# Shaping an antibody against a bacterial CENP-V/GFA protein

An arginine on a loop of the target, a bacterial CENP-V/GFA domain-containing protein, met both chains of the starting antibody Fv. Its long side chain offered a positive tip for salt bridges and a hydrocarbon stem for packing. All structures and binding effects described here were predicted by computation, and none was measured in a laboratory.

Target sequence: MKIEGGCYCGDVRYESTGEPTAAIQCHCRECQYITGGNPNAIMIVPADGFRFTKGEPKAFARSDLERPVTRLFCPTCGTAIGTRTPNRPDSFIIKIGTLDDPSIYKPQAAIFTIDRQPFHHIPDGLPQFERRAG

Starting antibody: VH: QVQLQQSGPRLVRPSQTLSLTCAISGDSILNVDALWSWIRQSPSRGLEWLGRTNPWNPKANKYAVSVESRITVNPDTSRNQFTLQLNSVTPEDTALYYCAREGSDDERNELEFYWGQGTLVTVSS VL: QSALTQPASVSGSPGQSITISCTGTSSDIGSSNYVHWYQQHPDKAPKVLLYEVNRRASGVSSRFSGSKSGNTASLTISGLQAEDQADYHCQSLSKGGRPVFGGGTKLTVL

Here is the predicted structure of the unmutated complex.
């Protein structure tokens, strides 16, 4: 499966090949900071099929954490592109708002609902987990 | 507290299918940060990672190149378990088989590794 | 696939330091920090000692340390104790994102 996307200004572009591993809606506080308060809609893809095809994102990881998530964003327009997590070294996590066709995103679960804000919507029938599913 | 309990036959005839089950307690197979894997160990080849299941999309399962034509690892989310099927076995598949949870920390942002008790499977006529 | 080479055995006396090597390629050990070390006592499942090259798993003594240079990772055990006698396995991530193990090293404490 070939997926393409990039930032709002077009300076950073990517492609992903391979089978996506999961599509998740995350309600954690960290995600809320990144999205501006909404849940984070993400798609997990194989890292070995993911590459930037134009430009270079800037990376951020909290220096006060032992094993931080690394967040990648466009240095020009600030668009959050995706993340790498030490827990899944074979994966890249795409923010679905950067997809050229976001309609391919079909969420399978809501996670970290313990941090859910009153204004967050979770579709009827979507499995919910207070933390990572499990 | 996380425990992996293995079950399945210990003797399999050549050309048949080896089937093992790994039941999970203390965690959910749907833990998105967990990697649910099968690993085997033999004197001649040591430890050999065989594959992992992805309960969110089994088509995204990944297998070792050496066995990828013969292996299937299936999740059973309703029973919180996953299975190994290895087809067309030969005596070279005789090994101690382990299931494992790798690379997951639900609450501490640290890696924790859990292995099943091991099942010695003999492939013999 | 045995992409990672470890010595078959090493030995040392109590109180000494020893190093176990794990040599791979630029496409596995050389390309990422996915390098784990496992300790395995007889008749037991492997237990993780180090992950991501040099991070100690919970409860693991600071006598165990790890490093890598180029395509070779190293496990160093200082202050050898009798309980350290075991098999030691390295693991990395091969091309295509598939974990691979080294052949294992039997450590004998003399």
């Amino acid at each position: 499966m070939k997926i393409e996307g990039g930032c709002y200004c077009g300076d950073v572009r990517y492609e992903s090949t391979g089978e996506p591993t999961a599509a998740i809606q995350c309600h954690c506080r960290e995600c809320q900071y990144i999205t501006g308060g909404n849940p984070n809609a993400i798609m997990i893809v194989p890292a070995d099929g993911f590459r930037f095809t134009k430009g270079e994102p800037k990376a951020f990881a909290r220096s006060d954490l032992e094993r931080p998530v690394t967040r990648l964003f466009c240095p020009t327009c600030g668009t959050a592109i995706g993340t790498r997590t030490p827990n899944r070294p074979d994966s890249f996590i795409i923010k679905i708002g950067t997809l050229d066709d976001p309609s391919i995103y079909k969420p399978q679960a809501a996670i970290f609902t313990i941090d859910r804000q009153p204004f967050h919507h979770i579709p009827d029938g979507l499995p919910q987990f207070e933390r990572r599913a499990g | 507290q996380v425990q992996l309990q293995q079950s399945g036959p210990r003797l399999v005839r050549p050309s048949q299918t080896l089937s093992l089950t790994c039941a999970i307690s203390g965690d959910s197979i749907l833990n998105v940060d967990a990697l649910w894997s099968w690993i085997r160990q033999s004197p001649s080849r040591g430890l050999e990672w065989l594959g992992r299941t992805n309960p969110w999309n089994p088509k995204a399962n990944k297998y070792a190149v050496s066995v990828e034509s013969r292996i299937t690892v299936n999740p059973d989310t309703s029973r919180n378990q996953f299975t190994l099927q290895l087809n067309s076995v030969t005596p070279e598949d005789t090994a101690l088989y382990y299931c494992a949870r790798e690379g997951s920390d639900d609450e501490r942002n640290e890696l924790e590794f859990y292995w099943g008790q091991g099942t010695l499977v003999t492939v013999s006529s | 696939q045995s992409a990672l080479t470890q010595p078959a055995s090493v030995s040392g006396s109590p109180g000494q330091s020893i190093t176990i090597s794990c040599t791979g390629t630029s496409s596995d050990i050389g390309s990422s920090n996915y390098v784990h070390w496992y300790q395995q006592h007889p008749d037991k499942a492997p237990k993780v000692l180090l992950y991501e090259v040099n991070r100690r798993a919970s409860g693991v003594s600071s006598r165990f340390s790890g490093s890598k240079s180029g395509n070779t990772a190293s496990l160093t055990i200082s202050g050898l104790q009798a309980e350290d006698q075991a098999d030691y396995h390295c693991q990395s991530l091969s091309k295509g994102g598939r974990p691979v193990f080294g052949g294992g090293t039997k450590l004998t404490v003399l």

The prefixes H: and L: mark the antibody's heavy and light chains, and residues without a prefix belong to the target. Numbering is sequential along each chain. At each step, a script mutated the best design so far, called the baseline.

## CDR-H2 and the target's strands

Step 1 combined H:N57I with H:D106Q. H:Asn57 had hydrogen bonded to Glu19 and the backbone of Pro20, while H:Asp106 only grazed Arg132. Predicted affinity fell sharply, and the complex could not be modelled reliably. Isoleucine's side chain cannot form hydrogen bonds, which offered one explanation, though either mutation could have been responsible.

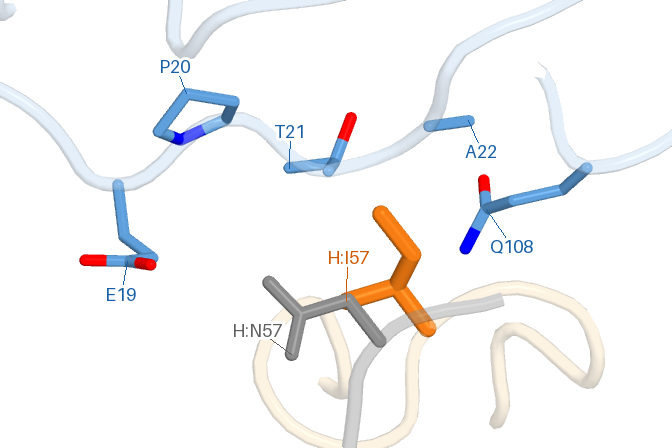
H:N57I near Glu19 and Pro20, with the old side chain in gray, the new one in orange and target residues in blue. Only one of the repeated predictions is pictured each time, with dashes for its possible hydrogen bonds; a bond that most other predictions lack is treated as absent in the text.

Step 2 made H:N57F alone, replacing the same partner of Glu19 and Pro20. The variant ranked far lower than the baseline. No dependable structure emerged, but a bulky, nonpolar ring was probably a poor substitute for a small amide among polar groups.

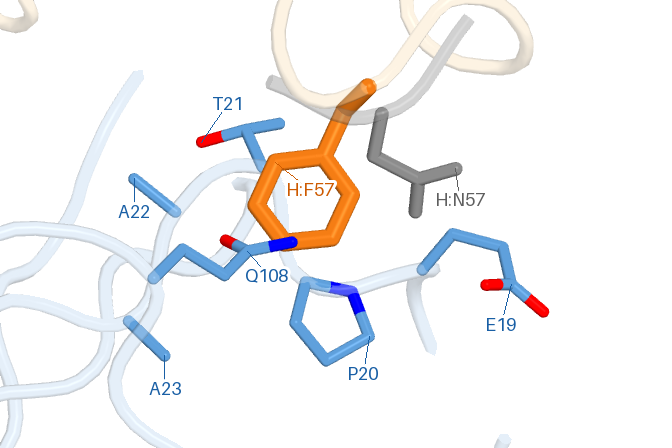
H:N57F beside Glu19, Pro20 and Thr21.

Step 3 paired H:W56F with H:G103D. H:Trp56 had rested against Ala22, Ile24, Gln108, Ala109 and Ala133, its backbone hydrogen bonded to Gln108, and H:Gly103 had brushed Asn87. The pair underperformed in silico, and its placement was uncertain. Phenylalanine may have covered too little of this largely nonpolar patch, or aspartate may have strained CDR-H3.

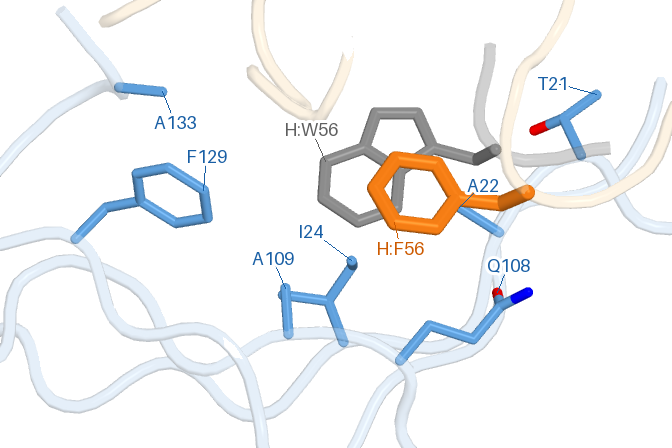
H:W56F among Ala22, Ile24, Gln108 and Ala109.

## CDR-H3 and its neighbours at the target's arginines

Step 4 introduced H:S104V, at a serine with no lasting target contact. Predicted affinity rose substantially, and the variant became the baseline. H:Val104 nestled against Asn87 and Arg132, suggesting that its compact, branched side chain filled unused space.

Nearby contacts shifted too. H:Asp106 gained packing against Arg131 and a salt bridge to Arg132, and H:Asn109 hydrogen bonded to Arg132. Meanwhile, H:Glu107 let go of Arg131, and H:Ala60 of Glu19. Part of the benefit may therefore have come from how the whole loop settled.

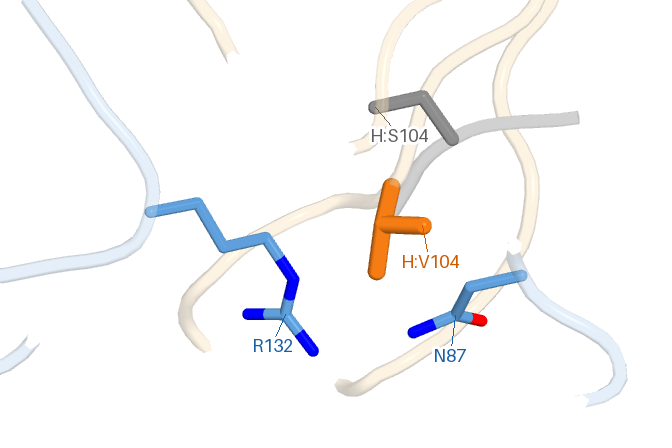
H:S104V with Asn87 and Arg132.

Step 5 tried H:N109D and L:R55K. Besides its bond to Arg132, H:Asn109 had made a backbone hydrogen bond to Arg67. L:Arg55 had lain against Glu66 and Arg67, forming a salt bridge with the glutamate and a hydrogen bond to its backbone. This design ranked lower. H:Asp109 traded the asparagine's bonds for a salt bridge to Arg67, while L:Lys55 lost the bridge to Glu66 but stayed near Arg67's like charge. The new pairing apparently did not cover those losses.

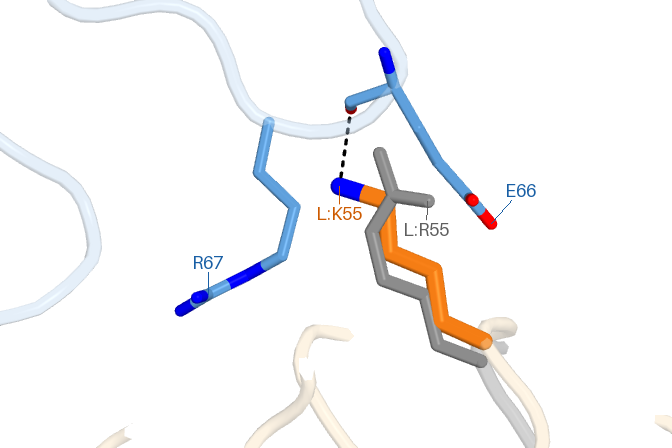
L:R55K next to Glu66 and Arg67.

In step 6, H:E110D accompanied L:E52M. H:Glu110 had only skimmed Arg67, whereas L:Glu52 had pressed against it in a salt bridge. Predicted affinity was much lower, with no trustworthy model of the complex. Neutral methionine could not balance the arginine's charge, a plausible cause, although the shorter acid in CDR-H3 may also have mattered.

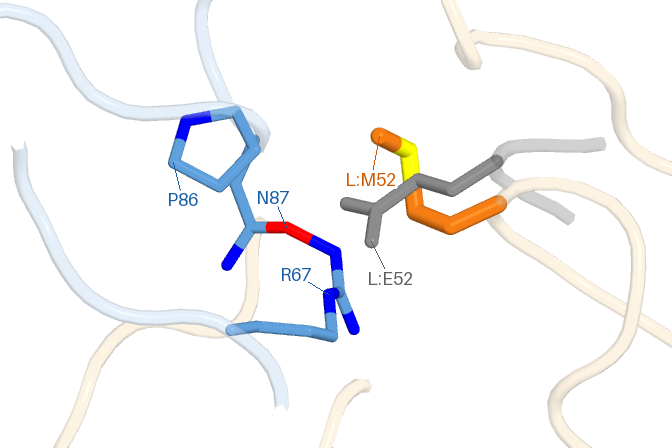
L:E52M near Arg67, Pro86 and Asn87.

Step 7 made H:D106S and L:Y34K. H:Asp106 had touched Arg131 and paired with Arg132, and L:Tyr34 had leaned on Pro89. The variant underperformed badly in silico, leaving its contacts unresolved. Removing an acid and adding a base probably suited this arginine-rich site poorly, and lysine lacked the flat ring that fits well against proline.

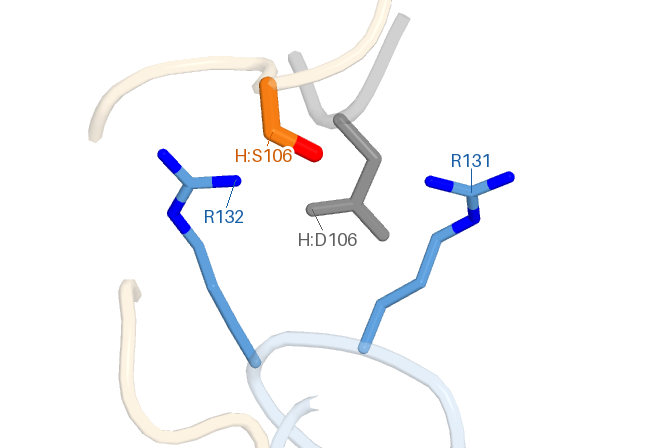
H:D106S laid onto the earlier design's pose, beside Arg131 and Arg132.

Step 8 joined H:W56N to H:V104H. The tryptophan had covered Ala22, Gln108 and Ala109, and the valine had met Asn87 and Arg132. Predicted affinity fell steeply, and the antibody could not be placed with confidence. Both mutations put more polar groups where hydrophobic ones had packed, so either could have contributed. The step 4 design remained the baseline.

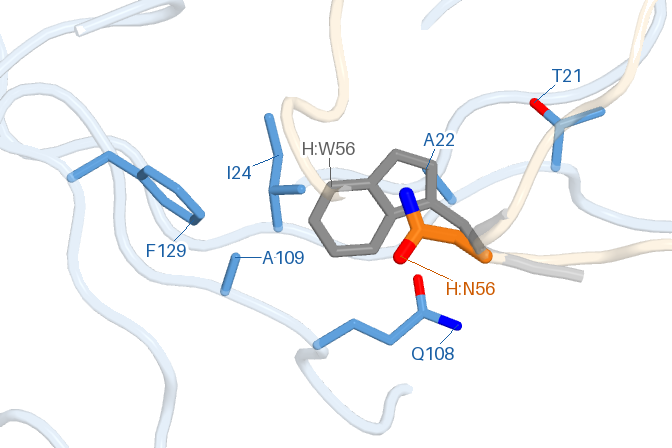
H:W56N amid Ala22, Gln108, Ala109 and Phe129.

## Around Thr21 and the Asp90 loop

Step 9 brought in H:N54Y and L:G96T. H:Asn54 had hydrogen bonded to the backbone of Thr21, and L:Gly96 had made glancing contact with Asp48. The design ranked far higher, and both mutations entered the baseline.

H:Tyr54 lay against Thr21 and hydrogen bonded to Asp90, while L:Thr96 still hardly reached Asp48. Elsewhere, H:Leu35 met Arg88, H:Ala60 regained Glu19, and H:Asn109 lost its bond to Arg132. A tyrosine spanning separate stretches of the target seemed the likelier source of the gain, but this step did not separate the mutations.

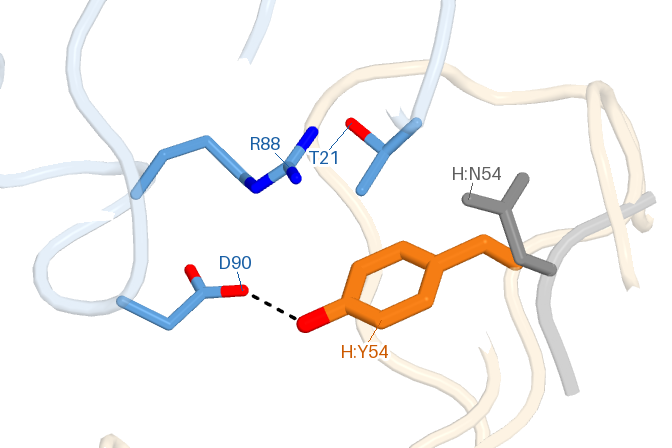
H:N54Y with Thr21, Arg88 and Asp90.

Step 10 tested H:V32I. H:Val32 had touched Ile24 and used its backbone to hydrogen bond with Arg88. Predicted affinity was essentially unchanged, so the baseline stayed. H:Ile32 kept the Arg88 bond, contacted Ile44 instead of Ile24, and added a backbone hydrogen bond with Ala133. These exchanges appeared to cancel out.

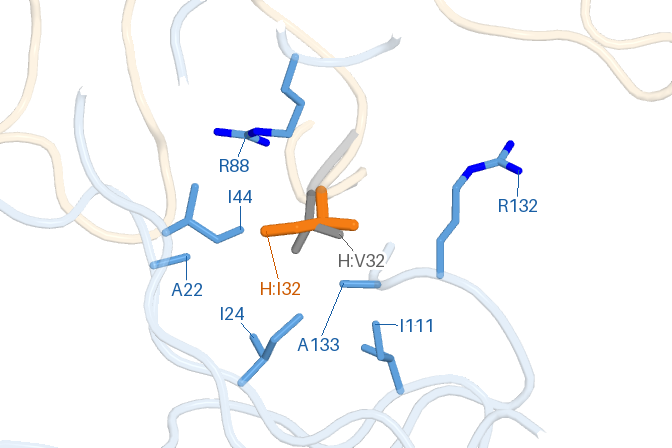
H:V32I among Ile24, Ile44, Arg88 and Ala133.

Step 11 combined H:N57S with L:Y51H. H:Asn57 had bonded to Glu19 and Pro20 while resting on Thr21, and the framework residue L:Tyr51 had lightly touched Arg67. Predicted affinity fell. H:Ser57 retained the Pro20 and Thr21 contacts but lost Glu19, and L:His51 made no consistent contact. Serine was perhaps too short to do all of asparagine's work, although the light-chain mutation may have shared the cost.

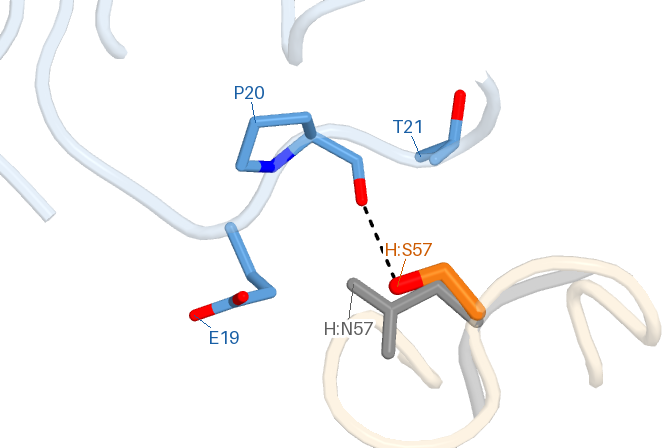
H:N57S alongside Glu19, Pro20 and Thr21.

Step 12 made H:L30I and L:G97N, at residues in marginal contact with Ala133 and Asp90, respectively. The variant ranked lower. H:Ile30 reached Phe129 and L:Asn97 settled against Asp90, but the salt bridge between H:Arg52 and Asp90 disappeared. The added packing may have displaced a more valuable charge pair.

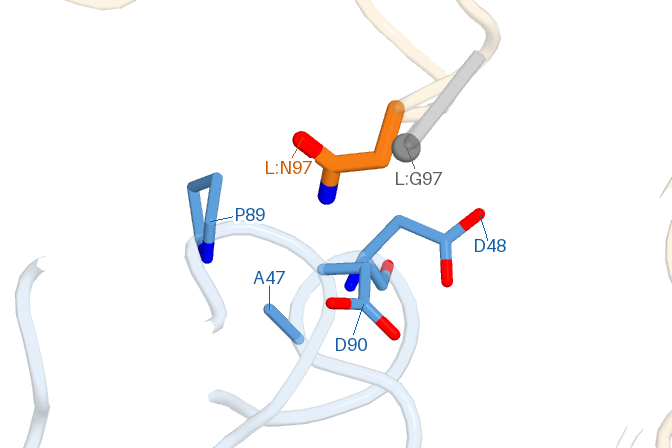
L:G97N near Asp48, Pro89 and Asp90.

In step 13, H:R52Y came with L:E52D. Both old residues had formed salt bridges, H:Arg52 with Asp90 and L:Glu52 with Arg67. The result underperformed the baseline in silico. L:Asp52 preserved its bridge, whereas H:Tyr52 found no stable partner. This again pointed to the value of a positive charge beside Asp90, without isolating it.

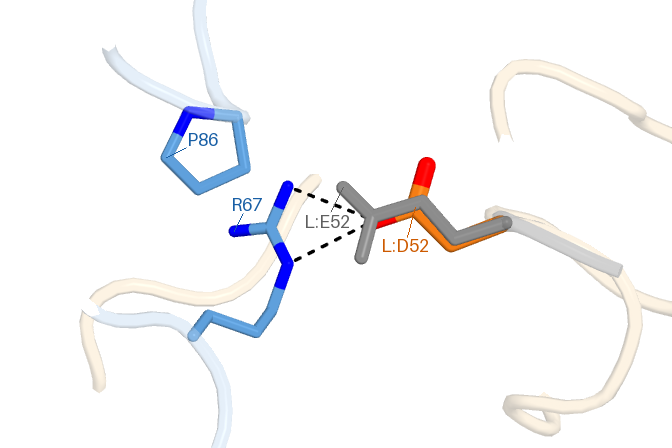
L:E52D beside Arg67 and Pro86.

Step 14 was the single mutation H:Y54H, at the tyrosine linking Thr21 and Asp90. Predicted affinity was lower. H:His54 still touched Thr21 but made no hydrogen bond to Asp90, and H:Leu35 lost contact with Arg88. Like the original asparagine, histidine probably lacked the reach of tyrosine's ring and hydroxyl.

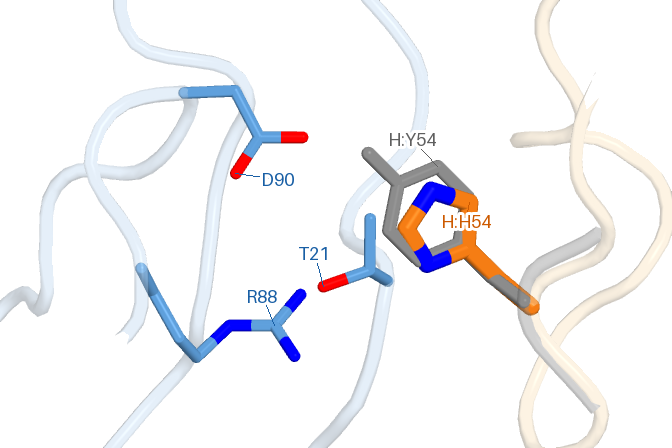
H:Y54H with Thr21, Arg88 and Asp90.

Step 15 applied H:V32D and H:L35R to the baseline from step 9. H:Val32 had contacted Ile24 and, through its backbone, Arg88, while H:Leu35 had lain against Arg88 and Asp90. The variant outperformed the baseline in silico and replaced it.

H:Asp32 gave up Ile24, kept the backbone bond and added a salt bridge to Arg88. H:Arg35 formed a salt bridge with Asp90 and a hydrogen bond to Ser91, though it sat near the like charge of Arg88. H:Asp33 also paired with Arg88, and H:Trp56 regained Ala133. The acids plausibly eased the repulsion between the arginines, so the mutations may have depended on each other.

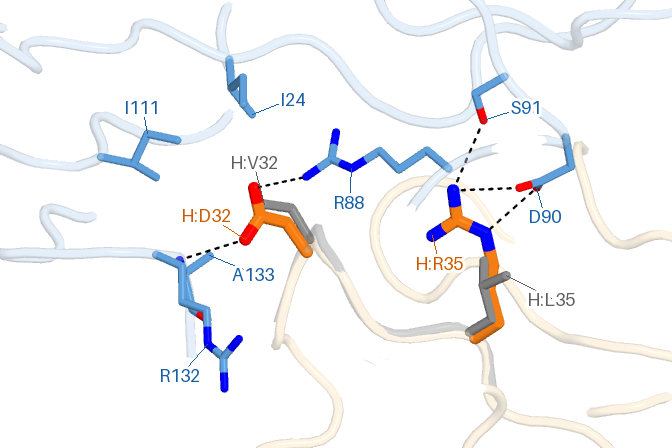
H:V32D and H:L35R around Arg88, Asp90 and Ser91.

## The whole interface

The step 15 design was the best overall and ranked far higher than the start. It carried H:V32D, H:L35R, H:N54Y, H:S104V and L:G96T.

Final antibody: VH: QVQLQQSGPRLVRPSQTLSLTCAISGDSILNDDARWSWIRQSPSRGLEWLGRTYPWNPKANKYAVSVESRITVNPDTSRNQFTLQLNSVTPEDTALYYCAREGVDDERNELEFYWGQGTLVTVSS VL: QSALTQPASVSGSPGQSITISCTGTSSDIGSSNYVHWYQQHPDKAPKVLLYEVNRRASGVSSRFSGSKSGNTASLTISGLQAEDQADYHCQSLSKTGRPVFGGGTKLTVL

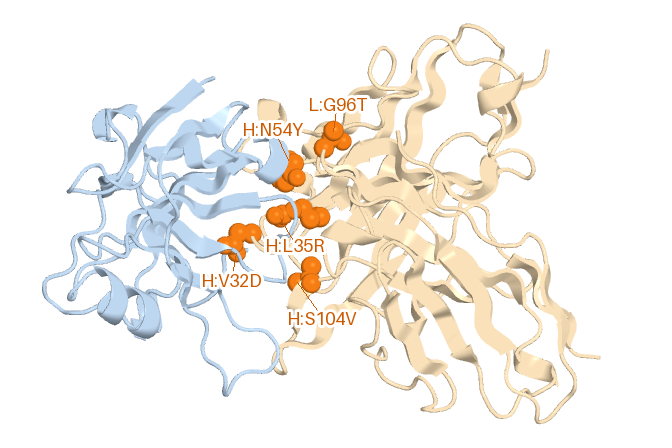
The final complex, with the target in pale blue, the antibody in pale orange and side chains that differ from the start as orange spheres.

In CDR-H2, the predictions favored a broad aromatic at H:Trp56 over Ala22, Gln108 and Ala109, a small amide at H:Asn57 for Glu19 and Pro20, and a hydroxyl-bearing ring at H:Tyr54 between Thr21 and Asp90. In CDR-H3 they preferred the compact, hydrophobic H:Val104 to serine, although its direct contacts were no longer evident in the final model.

Around the target's loops, the favored design matched charges locally. The acids H:Asp32 and H:Asp33 faced Arg88, while L:Glu52 and H:Asp105 faced Arg67. The bases H:Arg35 and H:Arg52 met Asp90, and L:Arg55 met Glu66. Alongside these pairs, L:Tyr34 supplied a ring against Pro89.

The clearest things to avoid were a bulky nonpolar replacement for H:Asn57 and a shorter ring in place of H:Tyr54. Less directly, paired mutations argued against shrinking H:Trp56, neutralizing acids beside the target's arginines, or giving up an existing salt bridge for extra packing at the rim.